# Designing a minibinder against a Marinifilaceae RNA-binding protein

The target is an RNA-binding protein from Marinifilaceae.

Target sequence: MRRSNTKKIDELIRQVLKENNLDGRLKEYELVNSWEKVIGKSVANATTEIYIRNRKLFVKVRSSVIRNELIMIREGLIRALNREAQANIIDDIVVR

Starting binder: MSEEELEEFRREIERELERDAEEFIRELERDKGLSAKEIERRARRFIRRIVKKYGARAGGSVKKGEIIIRSLIKFIIRLLRRVFSRFIQ

Predicted structure:
Amino acid sequence: MRRSNTKKIDELIRQVLKENNLDGRLKEYELVNSWEKVIGKSVANATTEIYIRNRKLFVKVRSSVIRNELIMIREGLIRALNREAQANIIDDIVVR
Amino acid sequence: MSEEELEEFRREIERELERDAEEFIRELERDKGLSAKEIERRARRFIRRIVKKYGARAGGSVKKGEIIIRSLIKFIIRLLRRVFSRFIQ
Repeated sequence: MRRSNTKKIDELIRQVLKENNLDGRLKEYELVNSWEKVIGKSVANATTEIYIRNRKLFVKVRSSVIRNELIMIREGLIRALNREAQANIIDDIVVR
Repeated sequence: MSEEELEEFRREIERELERDAEEFIRELERDKGLSAKEIERRARRFIRRIVKKYGARAGGSVKKGEIIIRSLIKFIIRLLRRVFSRFIQ
């Protein structure tokens, strides 16, 4: 096998994964799956909706007390969640 | 959903993907004389179809969604290497 053939298949693989947005979607799922680890079981159990859209993490919680706590620590949460995903996936958290 | 149910879901997805791959490979084998460019075009089209087919299987579940994406990535890498090795020289 020629050296250039190995680079061609690797480049094709990278292009196909990118054009189907698979790498980005994997990191988004990894970020959302880290929610309980970052925030703890109590808050995770109170979380009724969590998803990413347009680089924002949307979180809905049952308690206004928890919502206010999340708002207070929002910037730290953004950094912690992106650290778990090892990429800058979100730039905001919207708490509802 | 238990770890056991998620593992069964993953195995089901991977079995279905392997059946899809075998069908695609048989289709390529039937069309002798395809150029490397045509084989690549067919593989890209097949992969787009597969991503769409399995993308809906998460049903709103974050954990199922992650399983699907991980399985698709593994599948695409193995498929493209298999196709390239066997049909493109």

Every structure and effect on binding here is a computed prediction, plausible but unmeasured.

## Along the target's helix from L12 to L17

Binder residue I76, in helix 3, rests against target L17. What follows from I to T at position 76?

Result: Predicted affinity is higher, and this design becomes the reference, the best so far, on which trials are built and judged. T76 keeps target L17 and adds V16. The smaller side chain may settle more closely, though the contacts do not explain why a polar one suits these hydrophobic neighbors.

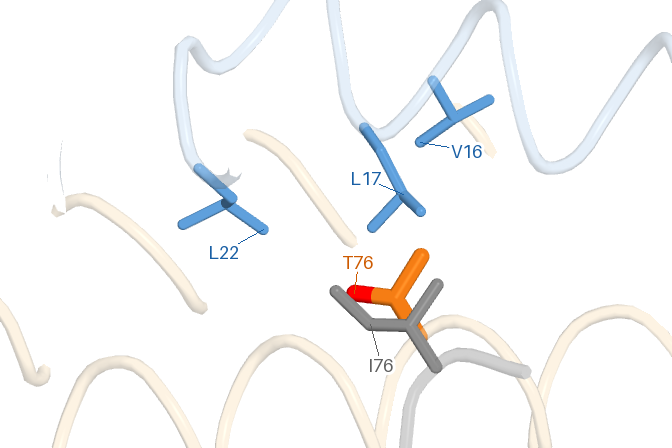
I to T at binder position 76, with the old side chain gray, the new one orange and target V16, L17 and L22 blue. Here and below, any dashes link polar atoms that lie close in one sampled model; the description keeps to bonds found in a majority of the models.

In binder helix 2, E40 lies against target L12. How does E to D at position 40, the same charge on a shorter stalk, compare?

Result: Predicted affinity is about the same, so the reference stands. D40 only grazes target L12, suggesting that this contact contributes little.

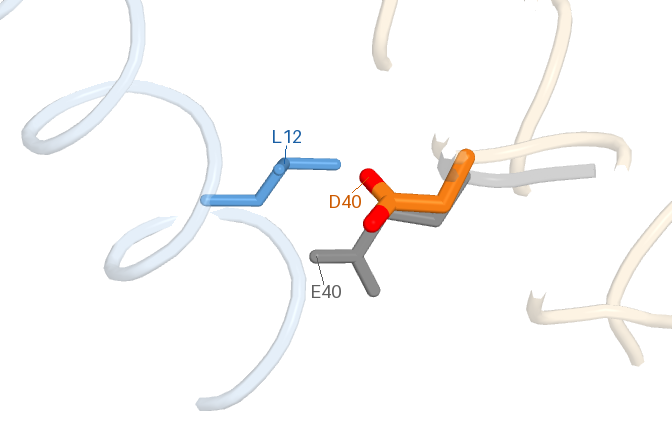
E to D at binder position 40, beside target L12.

Further along that helix, binder I47 meets target V16. What does removing a carbon, with I to V at position 47, do?

Result: The prediction hardly moves, and I47 stays. Valine still reaches target V16, so the extra carbon seems dispensable.

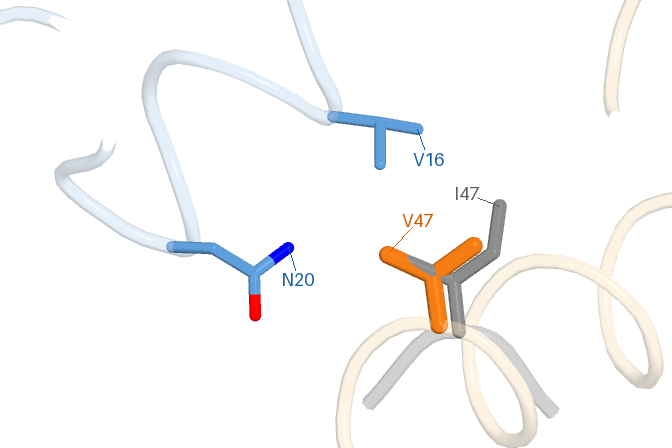
I to V at binder position 47, with target V16 and N20.

And I to L at position 47, which moves the branch point of the side chain facing target V16?

Result: Again predicted affinity is level, and I47 is kept. Leucine makes the same contact, so this site apparently accepts several aliphatic shapes.

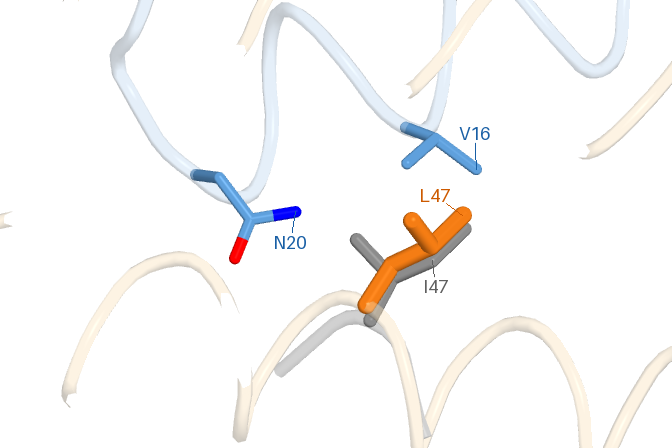
I to L at binder position 47, with target V16 and N20.

## Around the target's Y29

Binder I69, in helix 3, nestles against target R25, L26 and Y29. What happens when I to D at position 69 puts a negative charge near that arginine?

Result: Predicted affinity is lower, and the substitution is dropped. D69 forms a salt bridge with target R25 but leaves L26 and Y29. The binder shifts, gaining contacts with target E49, Y51 and R53, while its V51 loses target L22 and its V62 loses target Y29 and V32. The new charge pairs probably cannot repay the lost hydrophobic packing.

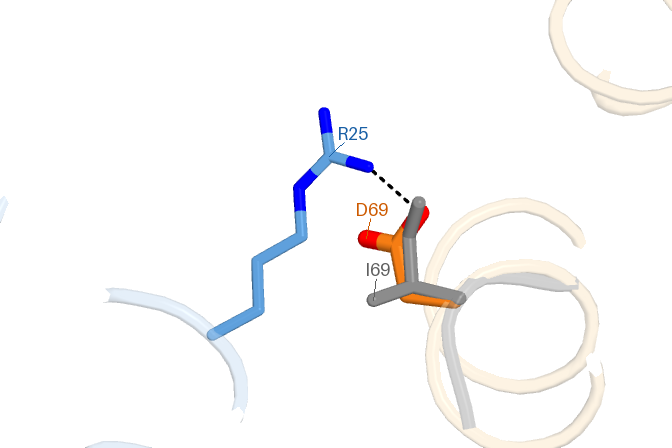
I to D at binder position 69, near target R25, with the old binder laid onto the new pose.

Binder V62, also in helix 3, touches target Y29 and V32. What comes of adding a carbon with V to I at position 62?

Result: The design ties with the reference in predicted affinity and is set aside. I62 touches the same target residues, so the added bulk seems to go unused.

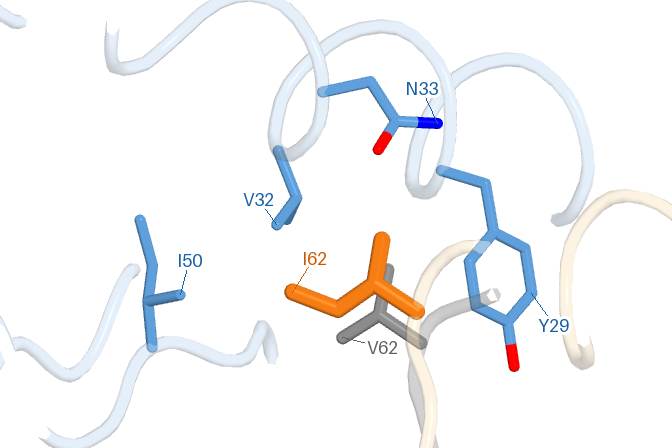
V to I at binder position 62, among target Y29, V32, N33 and I50.

Suppose the valine against target Y29 and V32 gives way to a ring that closes onto the backbone. How does V to P at position 62 fare?

Result: Predicted affinity is much higher, and the new reference carries both P62 and T76. Proline gives up target Y29 but keeps V32, and a backbone hydrogen bond now links it to target N33. Proline restricts backbone rotation and often suits the beginning of a helix, so it may hold this segment in a favorable shape.

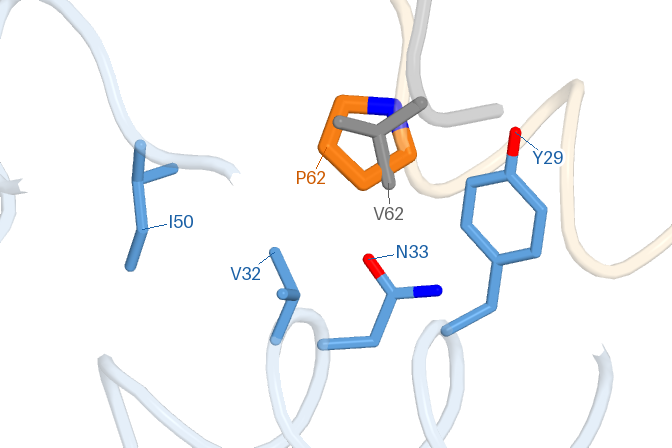
V to P at binder position 62, among target Y29, V32, N33 and I50.

With binder P62 against target V32 and bonded to N33, what does H, an aromatic and polar residue, bring in P to H at position 62?

Result: Proline stays, because predicted affinity is lower with histidine. H62 touches target Y29 and V32 and hydrogen-bonds to N33. Elsewhere, binder I69 loses target L22, binder Q89 loses a backbone hydrogen bond to target N5, and binder E66 leaves the like charge of target E30. A bond to target N33 alone seems insufficient, which points to proline's geometry as its advantage.

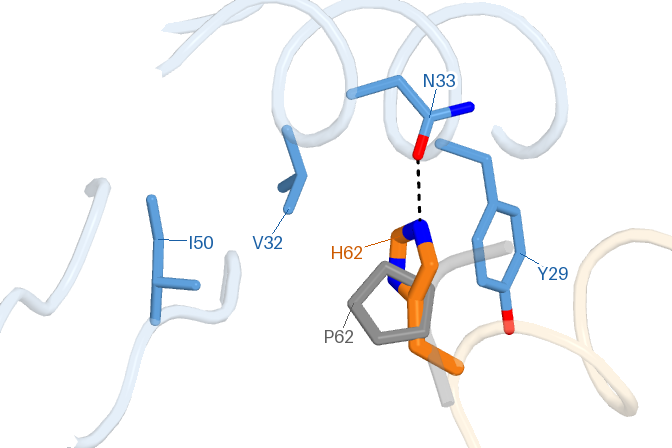
P to H at binder position 62, among target Y29, V32, N33 and I50.

## Facing the target's I13

Binder I77, in helix 3, leans on target I13. What is the effect of the smaller, more polar side chain in I to T at position 77?

Result: Predicted affinity is essentially unchanged, and I77 remains. T77 still meets target I13, perhaps through its methyl group.

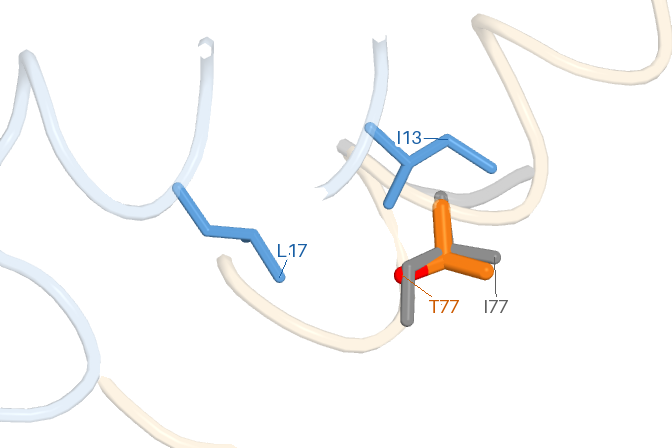
I to T at binder position 77, with target I13 and L17.

What if the residue against target I13 grows instead, with I to F at position 77?

Result: This trial also matches the reference in predicted affinity and is not kept. F77 reaches target L17 as well as I13, while binder R44 loses its packing against target V16. These changes may cancel, or size may matter little here.

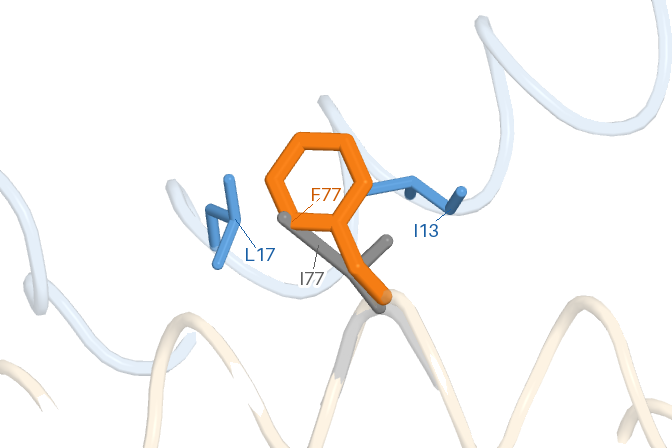
I to F at binder position 77, with target I13 and L17.

## The edges of the interface

Binder K63, in helix 3, only brushes target N33. Does K to R at position 63, which preserves the positive charge, make a difference?

Result: Predicted affinity holds steady, and K63 stays. Arginine offers more hydrogen-bond donors, but it too only skims target N33, probably too loosely to use them.

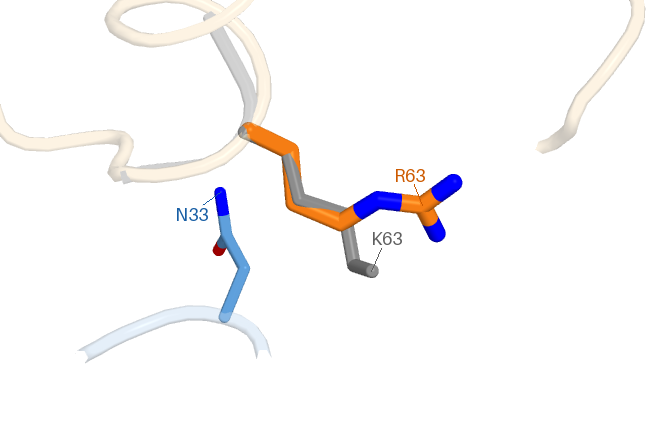
K to R at binder position 63, beside target N33.

In helix 2, binder R48 makes a glancing contact with target N20. What does removing its charge, with R to M at position 48, do?

Result: Little changes in the prediction, so R48 is retained. Methionine's contact with target N20 is also faint, suggesting that neither side chain bears much load.

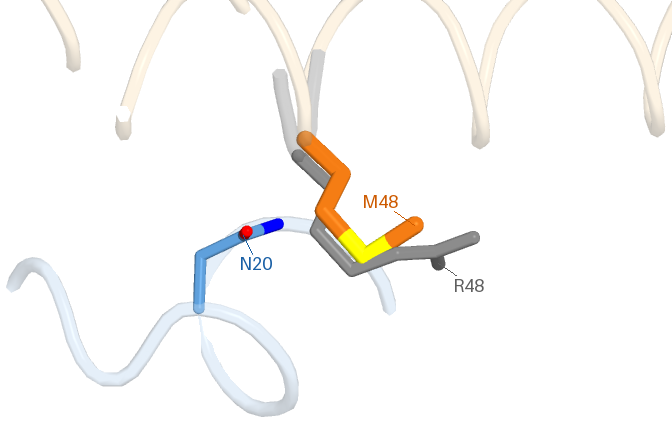
R to M at binder position 48, beside target N20.

Late in helix 3, binder F84 covers target I9 and L12. How does the hydroxyl added by F to Y at position 84 affect things?

Result: Predicted affinity is similar, and the reference stands. Y84 keeps target I9 but not L12, and binder Q89 loses its bond to target N5. Neither lost contact appears decisive.

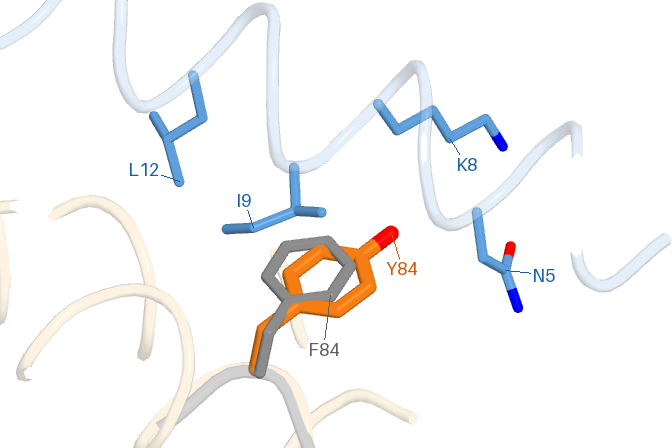
F to Y at binder position 84, with target N5, K8, I9 and L12.

## The hydrophobic face of binder helix 3

Binder I73 sits among target L17, L22 and L26. What should we expect from I to T at position 73?

Result: Threonine gives lower predicted affinity and is discarded. T73 loses target L26 and scarcely reaches L17 and L22. A short polar side chain probably leaves these leucines poorly covered.

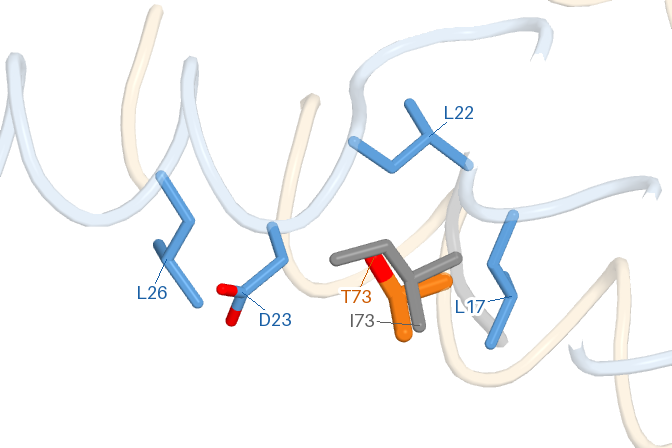
I to T at binder position 73, with target L17, L22, D23 and L26.

Binder L80 spans target L12, I13 and V16. What happens on shortening it, with L to V at position 80?

Result: Predicted affinity stays about level, and L80 is kept. V80 holds target L12 and I13 but not V16, while binder R81 loses target I13 and binder Q89 its bond to target N5. The remaining hydrophobic contact seems to suffice.

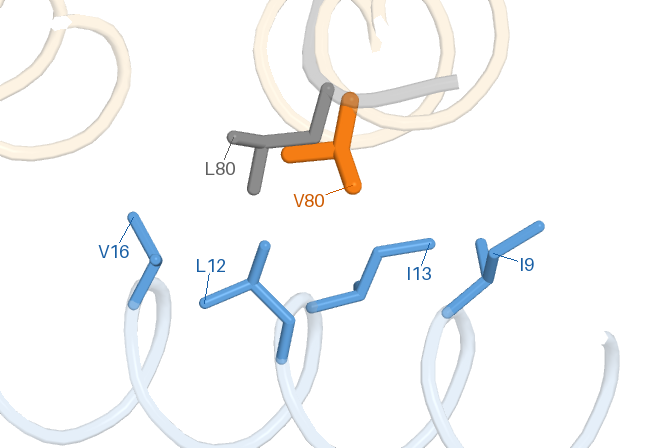
L to V at binder position 80, with target I9, L12, I13 and V16.

The ring of binder F84 lies on target I9 and L12. How does an aliphatic replacement, F to L at position 84, compare?

Result: The two are about equal in predicted affinity, so F84 remains. Like tyrosine, leucine retains only target I9, suggesting that an aromatic ring is optional.

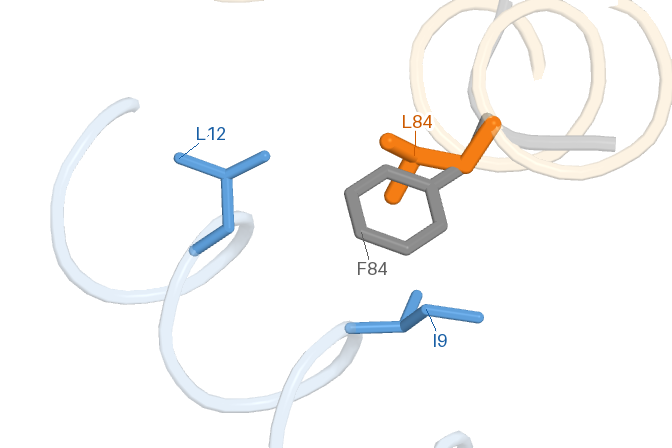
F to L at binder position 84, with target I9 and L12.

Consider again binder I73, against target L17, L22 and L26. What does a positive charge do there, in I to K at position 73?

Result: Predicted affinity is about the same, and the reference keeps I73. K73 lies along target L17 and D23, forming a salt bridge with the latter, but leaves L22 and L26. Binder A58 gains a backbone hydrogen bond to target Y29, binder I77 gains target L17, and binder Q89 loses its bond to target N5. Unlike threonine, lysine is long enough to pack and reach a charged partner, which may offset the losses.

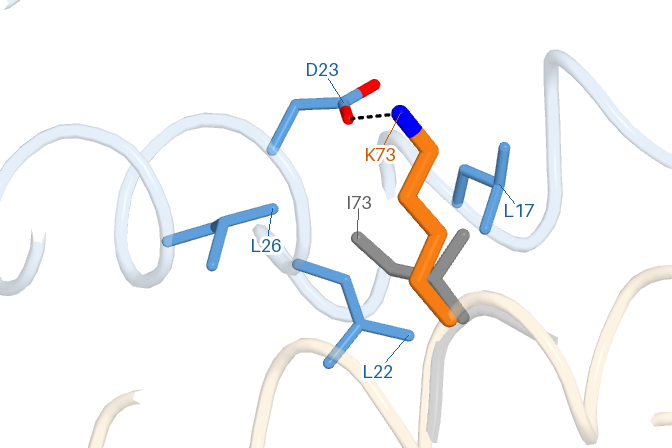
I to K at binder position 73, with target L17, L22, D23 and L26.

One turn away, binder I77 contacts target I13. What follows from trimming it, with I to V at position 77?

Result: Predicted affinity shows no clear change, and the substitution is not adopted. V77 keeps target I13, while binder Q89 loses its bond to target N5. Every residue tried here reaches target I13, which may explain the tolerance.

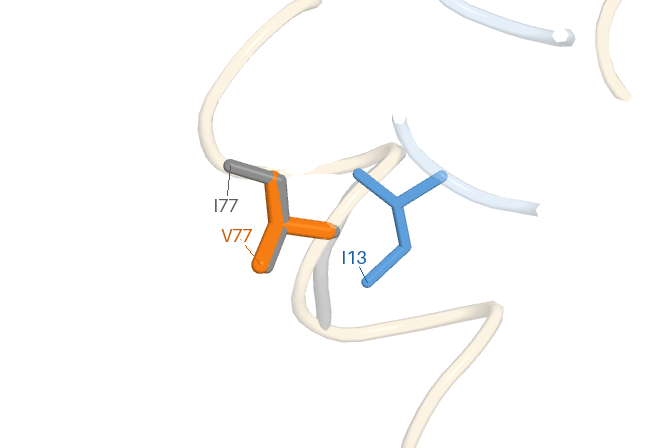
I to V at binder position 77, beside target I13.

## The whole interface

The best design carries I to T at position 76 and V to P at position 62. Its predicted affinity is much higher than the starting binder's, and its interface is modelled with confidence.

Final binder: MSEEELEEFRREIERELERDAEEFIRELERDKGLSAKEIERRARRFIRRIVKKYGARAGGSPKKGEIIIRSLIKFTIRLLRRVFSRFIQ

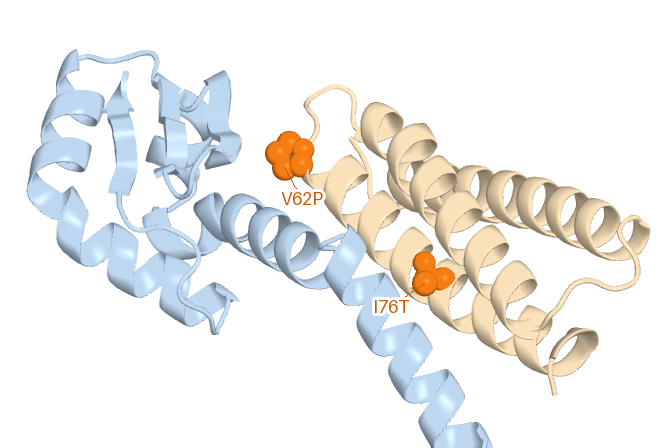
The final complex, with the target pale blue, the binder pale orange and its substituted side chains, P62 and T76, as orange spheres.

The predictions favor a binder that covers the target's hydrophobic stripe from I9 to V32, mainly with helix 3. They prefer proline at binder position 62, beside target V32 and N33, and threonine over isoleucine at position 76, against target V16 and L17. Binder position 69 appears to need hydrophobic bulk, and position 73 needs reach, supplied by isoleucine or by a lysine paired with target D23.

Binder positions 47, 77, 80 and 84 extend the packing and accept nonpolar side chains of differing size, with threonine also tolerated at 77. Peripheral positions 40, 48 and 63 are indifferent to the substitutions tried. Binder R44, R70 and R81 form modelled salt bridges with target E19, E30 and D10, respectively, though no trial tests their worth.

The predictions argue against aspartate at binder position 69, threonine at 73 and histidine in place of proline at 62. A new salt bridge or hydrogen bond is best weighed against the packing or backbone shape given up to make it.